Biochemist: The target is a peptidoglycan-binding protein from Clostridioides, possibly just one domain, and the binder is a 68-residue minibinder.

Target: MLKKLKKMLLITCCLFMMSSTAFAETQNSEGKSFTISGYTFMYENAPQEIKDKYKENCLDIGVEPQPNDEIFITPSELKTYSNIDMYSARSSSFTVTYHYSYYKVTGDKNYTVNTSTIVKYGNSGNPVHLVQLLLKKVGYALEVDSQFGNTTLSKVKSFQGSYGLTVDGIVGSATWKKFASATNLD

Starting binder: MTFEVDLDKLVKGSKEFDDPDTTSRIVYGIVKQNNEFYFLKLRVRRTKDGDGYDYEVESAEYQKIPLD

The predicted pose of the binder on its target:
Amino acid sequence: MLKKLKKMLLITCCLFMMSSTAFAETQNSEGKSFTISGYTFMYENAPQEIKDKYKENCLDIGVEPQPNDEIFITPSELKTYSNIDMYSARSSSFTVTYHYSYYKVTGDKNYTVNTSTIVKYGNSGNPVHLVQLLLKKVGYALEVDSQFGNTTLSKVKSFQGSYGLTVDGIVGSATWKKFASATNLD
Amino acid sequence: MTFEVDLDKLVKGSKEFDDPDTTSRIVYGIVKQNNEFYFLKLRVRRTKDGDGYDYEVESAEYQKIPLD
Repeated sequence: MLKKLKKMLLITCCLFMMSSTAFAETQNSEGKSFTISGYTFMYENAPQEIKDKYKENCLDIGVEPQPNDEIFITPSELKTYSNIDMYSARSSSFTVTYHYSYYKVTGDKNYTVNTSTIVKYGNSGNPVHLVQLLLKKVGYALEVDSQFGNTTLSKVKSFQGSYGLTVDGIVGSATWKKFASATNLD
Repeated sequence: MTFEVDLDKLVKGSKEFDDPDTTSRIVYGIVKQNNEFYFLKLRVRRTKDGDGYDYEVESAEYQKIPLD
């Protein structure tokens, strides 16, 4: 009866030690890198504000959000949402390196993206995920959700304008190269 | 530190118990308490209770999510 009525438990928790920085940069013999840390929600269990934004991004490009779709949020972004009380999430980090002809991403996801890849409005997947990580490293506010909708288009155009590129909203070789210099990866 | 936790919500959201053979898993969550955000790591045990399951916390750890 109490389980049905309350469904809340008081749980005493011990502190554990973890890195609290959202961004880190390194330089070693393999070149420069940065790491972005934060939290990943699954769509079906995400806070409503995050679900709504993700659904909007999916609708922009004509795809349906799926229950297990993942949205990555940095710690500073959590504080911008008014209705996050308690939600399941996992700790996530991504390390990005630039190797002239490709980018490498390691951590919670592991993939490469050749700089010959064209990423634009309507695309989904790992190349979009990388564009969104790079935009966040530069300082743009957006969810990292692998969907190239209107928000990602707007931020790519803003980046291109700020860095003296053709403002076409299309990430091609020139934009990939500028991302590397703007994020100190080159 | 003590947190008020909706354990059923965290377990459901984690999908850690989707496999019917699972008896213990780590469940993670984010909680807002006293206008601060915390990341919780809960070791959760499942036991059979009639046609369903009971969940209990075997151990619990937390980390404060930093302000930027």

Where is the site?

Structural biologist: It spans the target's strands at Leu9 to Leu15 and around Met86, a patch near Tyr39, and a helix bearing Leu78. All structures and binding effects here are computed, not measured. Each design is compared with the parent sequence, the best so far.

Biochemist: Which way does glutamate in place of the binder's Gln63, which rests against target Phe16, push binding?

Structural biologist: Neither way, by prediction. Glutamate keeps that contact, so the charge seems unimportant.

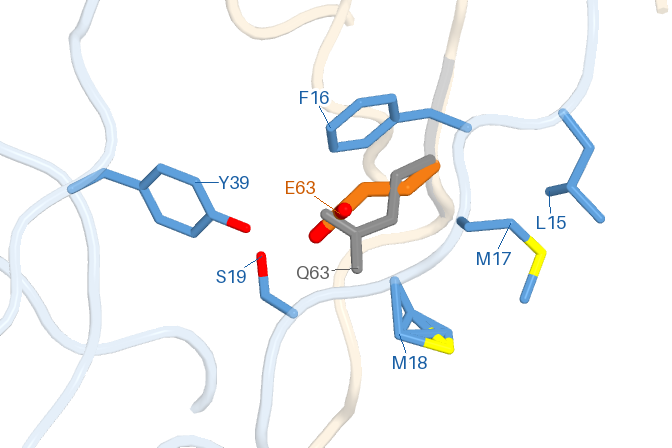
Glutamate in place of Gln63 near target Phe16, with the old side chain gray, the new orange and the target blue. These views use one predicted model apiece and draw its polar contacts as dashes; the text counts only contacts that most of the models share.

Biochemist: Take isoleucine in place of Val5 and phenylalanine in place of Lys15. Val5 touches target Leu9, Ile11 and Met86; Lys15 touches target Met42, Glu44 and Asn68. How would you characterise binding?

Structural biologist: Severely impaired in the prediction, with no reliable placement. Phenylalanine cannot make lysine's salt bridge to Glu44, but either replacement could be responsible.

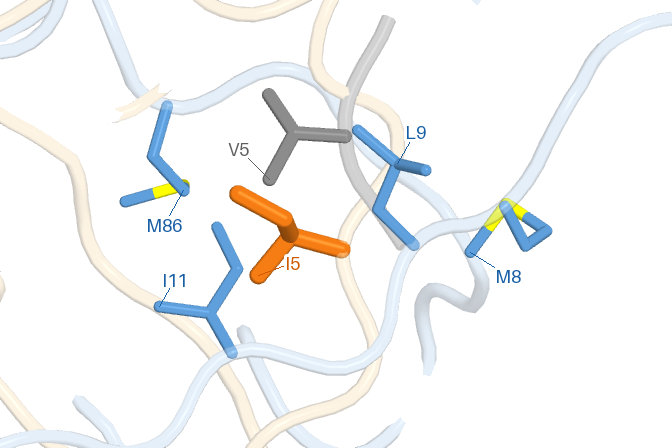
Isoleucine in place of Val5, near target Leu9, Ile11 and Met86.

Biochemist: Pair that isoleucine with asparagine in place of Lys9, which salt-bridges target Asp85, hydrogen-bonds to Met86's backbone and touches Tyr87. Does this match the parent sequence?

Structural biologist: No, predicted binding falls short. Isoleucine keeps valine's contacts, while the short, neutral asparagine only grazes Met86, making it the likelier culprit.

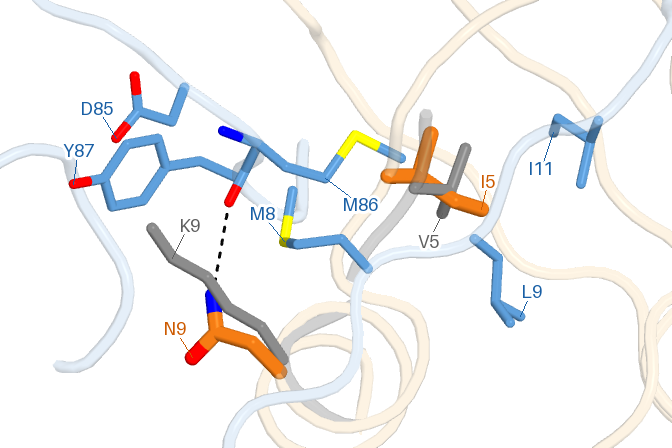
Isoleucine in place of Val5 and asparagine in place of Lys9, near target Ile11 and Asp85.

Biochemist: Would skipping valine in place of Leu10, with phenylalanine in place of Leu40, mean missing a better binder? Helical Leu10 contacts target Met86, Tyr87 and Ser88; Leu40 has no steady partner.

Structural biologist: No, predicted binding declines. Both new side chains touch only Met86, and three hydrogen bonds elsewhere disappear. Valine may be too short.

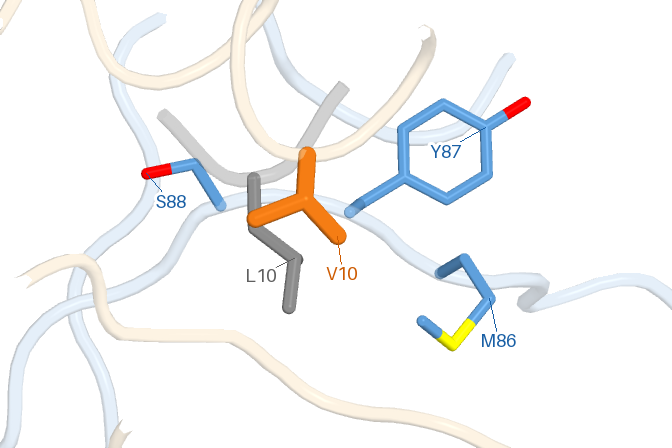
Valine in place of Leu10, near target Met86 to Ser88.

Biochemist: Where does binding go with leucine in place of the salt-bridging Lys9 and serine in place of Asp54, which has no lasting target contact?

Structural biologist: Downward, in the model. Leucine keeps only target Tyr87, and serine finds no partner. Losing lysine's polar bonds probably matters.

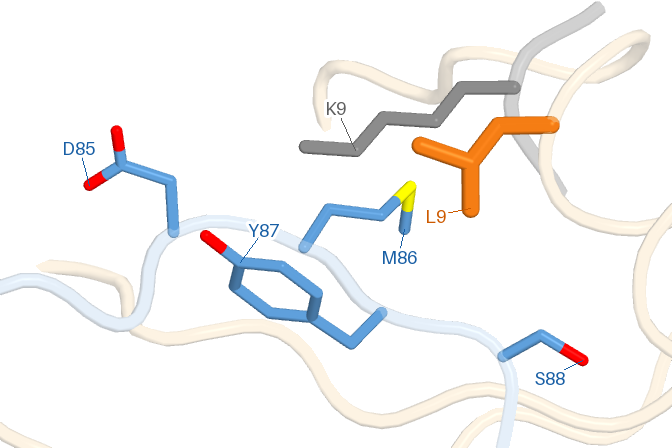
Leucine in place of Lys9, near target Asp85 and Tyr87.

Biochemist: Assess tyrosine in place of Glu4 and tryptophan in place of Asp6. Both old residues touch target Met8, and Glu4 also target Leu10.

Structural biologist: Predicted binding is impaired. Those contacts survive and tryptophan adds target Lys7, so the contacts leave the decline unexplained.

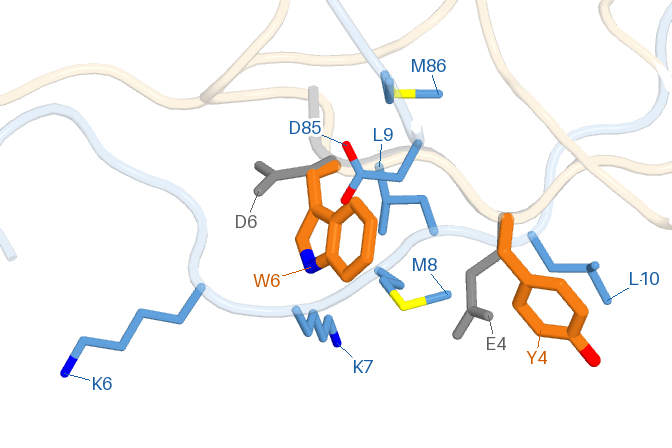
Tyrosine in place of Glu4 and tryptophan in place of Asp6, near target Lys7 and Met8.

Biochemist: Does asparagine in place of Lys9, Asp85's partner, hold up alongside glutamine in place of Pro66, a loop residue against target Ser20?

Structural biologist: No, it is predicted to be weaker. The new residues merely brush target Met86 and Pro75, respectively. Every design lacking Lys9 declines, implicating its salt bridge, though each carries another replacement.

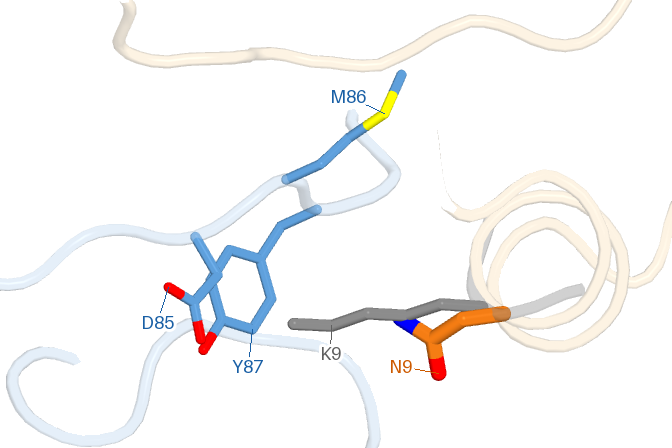
Asparagine in place of Lys9, near target Asp85.

Biochemist: Would I miss an improvement by dropping serine in place of Ala60 with glutamine in place of Glu61? Ala60 meets target Cys13 and Cys14; Glu61 meets target Phe16.

Structural biologist: No, expected binding is about the same. Contacts persist, and serine adds a hydrogen bond to target Thr12's backbone, perhaps merely replacing one to water.

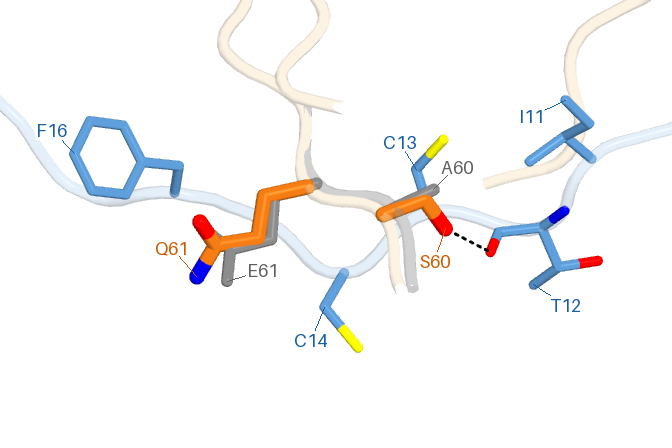
Serine in place of Ala60 and glutamine in place of Glu61, near target Thr12 and Phe16.

Biochemist: Which way do glutamate in place of Tyr28 and tyrosine in place of Phe39 move binding? Tyr28 grazes target Ser88 and Ala89; Phe39 contacts target Tyr39, Arg90 and Ser91.

Structural biologist: Upward, by prediction, and this becomes the parent sequence. Glu28 pairs backbones with Ala89, hydrogen-bonds to Ser91's backbone and lies against Arg90, whose positive charge may suit it. The new tyrosine keeps target Tyr39 and Ser91. Neither replacement earns sole credit.

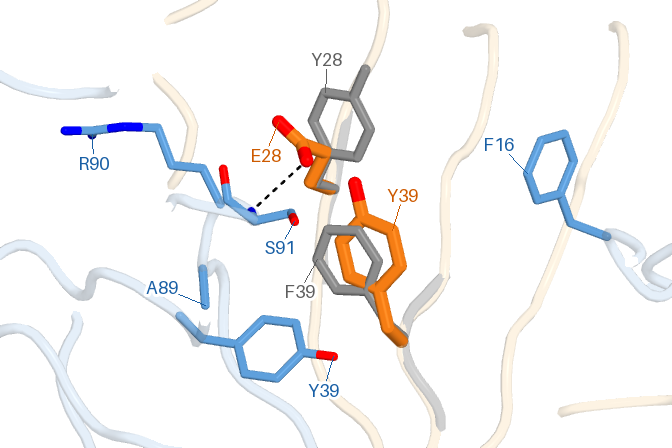
Glutamate in place of Tyr28 and tyrosine in place of Phe39, near target Tyr39 and Arg90.

Biochemist: What is the verdict on isoleucine in place of Leu10, which lies along target Met86 to Ser88?

Structural biologist: Weaker predicted binding. Like valine, it retains only Met86. Both branch close to the backbone, which probably fits this helical position poorly.

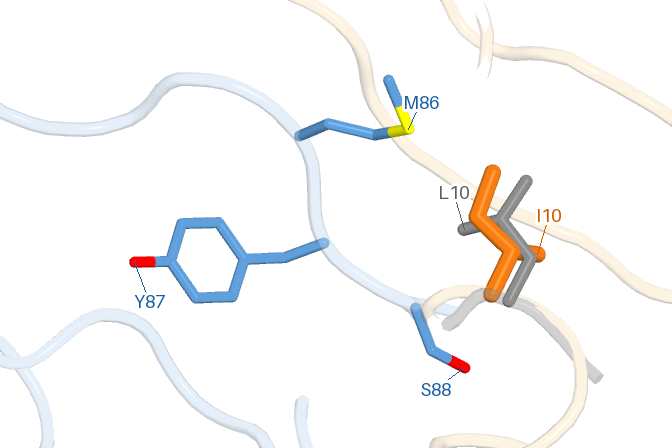
Isoleucine in place of Leu10, near target Met86 to Ser88.

Biochemist: Does aspartate in place of Val5, which pairs with target Leu9 and nestles against Ile11 and Met86, equal the parent sequence?

Structural biologist: It falls far short in the prediction, with no trustworthy arrangement. Burying a charge among those nonpolar side chains is probably costly.

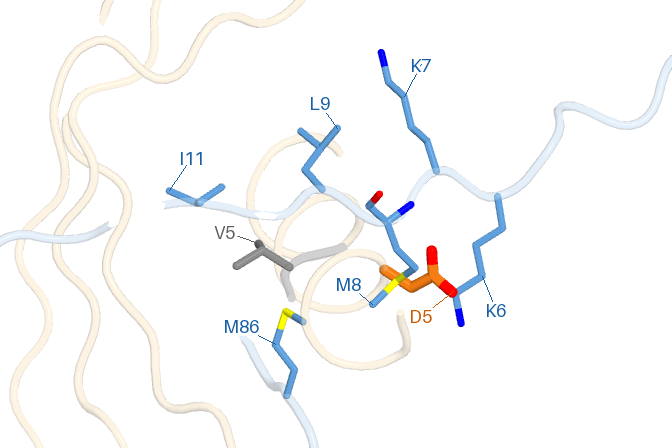
Aspartate in place of Val5, overlaid on the parent sequence's pose near target Ile11 and Met86.

Biochemist: Would omitting tyrosine in place of Phe3, with phenylalanine in place of Tyr39, cost me a better binder? Phe3 pairs with target Ile11 and touches Cys13; binder Tyr39 touches target Tyr39 and Ser91.

Structural biologist: No, predicted binding drops sharply. Phe39 regains target Arg90, but Tyr3 loses Cys13, as does binder Ala60. The added hydroxyl may disturb that packing.

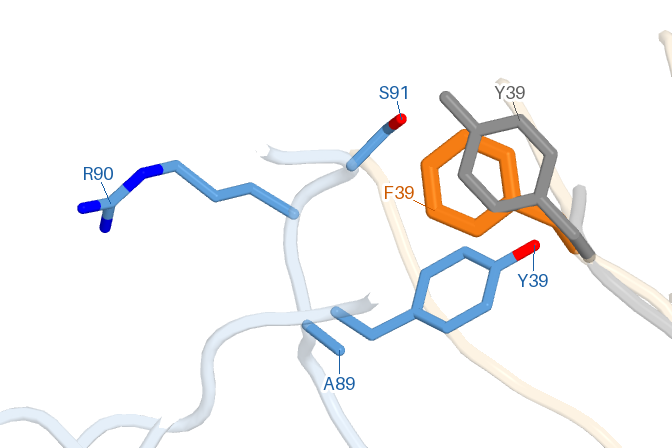
Phenylalanine in place of binder Tyr39, near target Tyr39 and Arg90.

Biochemist: Where does tyrosine in place of Phe3 send binding when joined by tyrosine in place of Met1, whose backbone pairs with target Cys13?

Structural biologist: Steeply downward, the model says. Tyr1 adds target Leu15, but Tyr3 again loses Cys13, and binder Ala60 and Tyr62 unpair from target Cys14. Tyr3 is the shared suspect, though never tested alone.

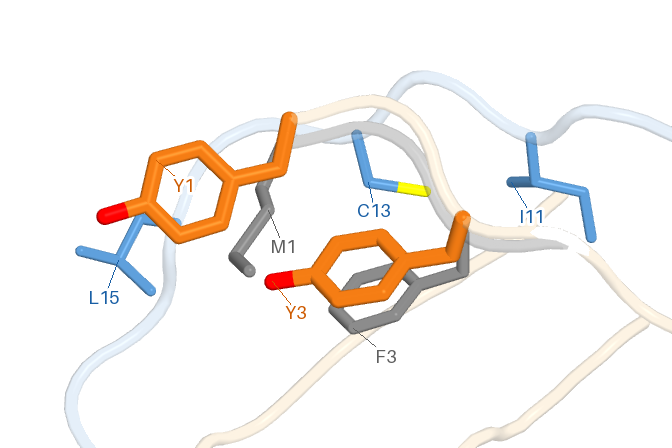
Tyrosines in place of Met1 and Phe3, near target Cys13 and Leu15.

Biochemist: Characterise valine in place of Ile65, a loop residue against target Tyr39, Pro75 and Leu78.

Structural biologist: Predicted binding improves, and it is carried forward. Valine keeps those partners and adds target Lys79, to which the backbones of Val65 and Pro66 now hydrogen-bond. The smaller side chain may let the loop settle closer.

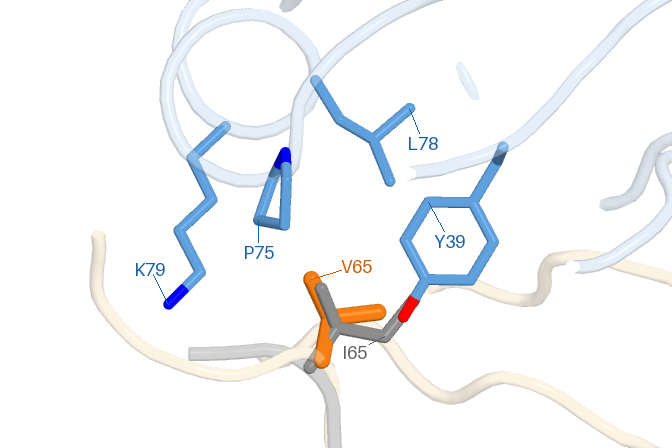
Valine in place of Ile65, near target Pro75, Leu78 and Lys79.

Biochemist: Does glutamine in place of Gly13, with alanine in place of Gly29, clear the new bar? Their backbones hydrogen-bond to target Asn45 and Ala89, respectively.

Structural biologist: Yes, it is predicted to surpass it and becomes the parent sequence. Gln13 keeps its bond, rests against Asn45 and Ser88, and hydrogen-bonds to Ser88's backbone. Ala29 loses its pairing and only skims the target. Glutamine's reach plausibly helps, but the replacements are not separated.

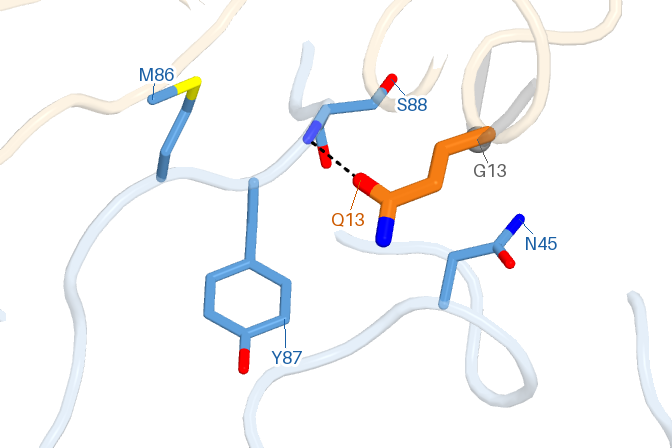
Glutamine in place of Gly13, near target Asn45 and Ser88.

Biochemist: Would I forgo a gain by skipping tryptophan in place of Met1 with tyrosine in place of Thr2? Met1 pairs with target Cys13; Thr2 touches target Leu10 and hydrogen-bonds to Thr12.

Structural biologist: No, modelled binding hardly changes. Both rings just brush target Ile11, suggesting that the contacts lost at this tip contribute little.

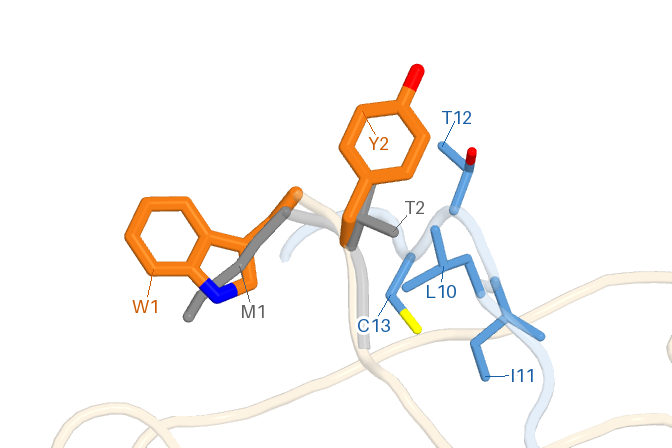
Tryptophan in place of Met1 and tyrosine in place of Thr2, near target Leu10 to Cys13.

Biochemist: Which direction does binding take with phenylalanine in place of Leu10, now touching target Met86 and Tyr87?

Structural biologist: Far downward, by prediction. The ring adds target Ser88, but binder Lys9 loses its hydrogen bond to Met86, and Gln13 loses Asn45. Its bulk may displace the helix.

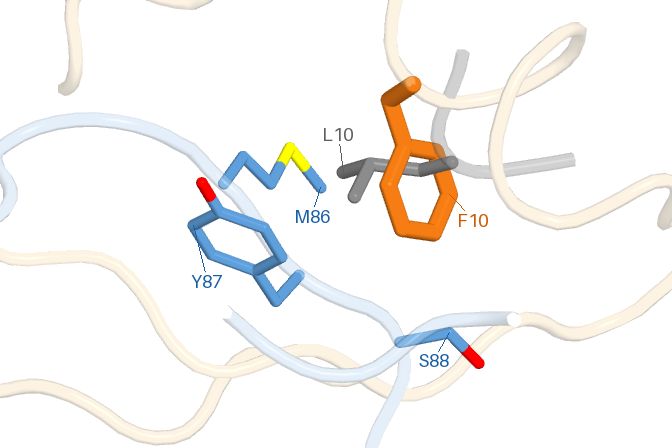
Phenylalanine in place of Leu10, near target Met86 to Ser88.

Biochemist: Which design is best overall?

Structural biologist: The one with Gln13, Glu28, Ala29, Tyr39 and Val65. Its interface is confidently modelled, and its predicted binding far exceeds the starting binder's.

Final binder: MTFEVDLDKLVKQSKEFDDPDTTSRIVEAIVKQNNEFYYLKLRVRRTKDGDGYDYEVESAEYQKVPLD

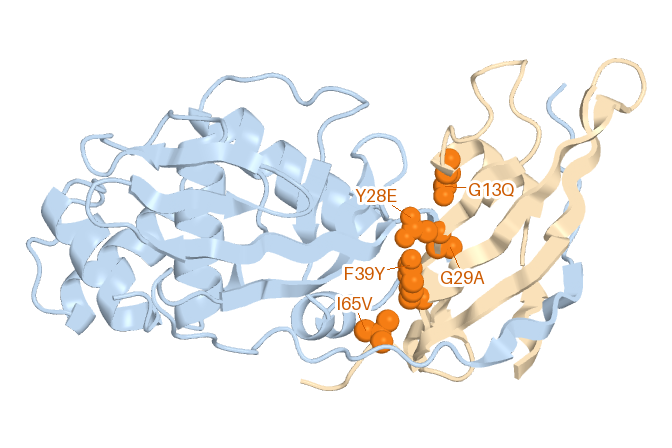
The final complex, target pale blue and binder pale orange, with side chains that differ from the start as orange spheres.

Biochemist: So what does this target want?

Structural biologist: The predictions favor binder strands pairing with the target's backbone along Leu9 to Phe16 and Asp85 to Ala89. Nonpolar packing supports them: Phe3 against target Cys13, Val5 against Ile11, Leu10 against Met86, and the compact Val65 against Leu78. Keep Lys9 and Lys15 facing target Asp85 and Glu44, and retain Glu28 with Tyr39, and Gln13 with Ala29, as pairs.

Avoid aspartate at binder position 5 and valine, isoleucine or phenylalanine at 10. Be wary of tyrosine at 3, paired aromatics at 4 and 6, and removing either lysine. Positions 1, 2, 60, 61 and 63 appear more forgiving.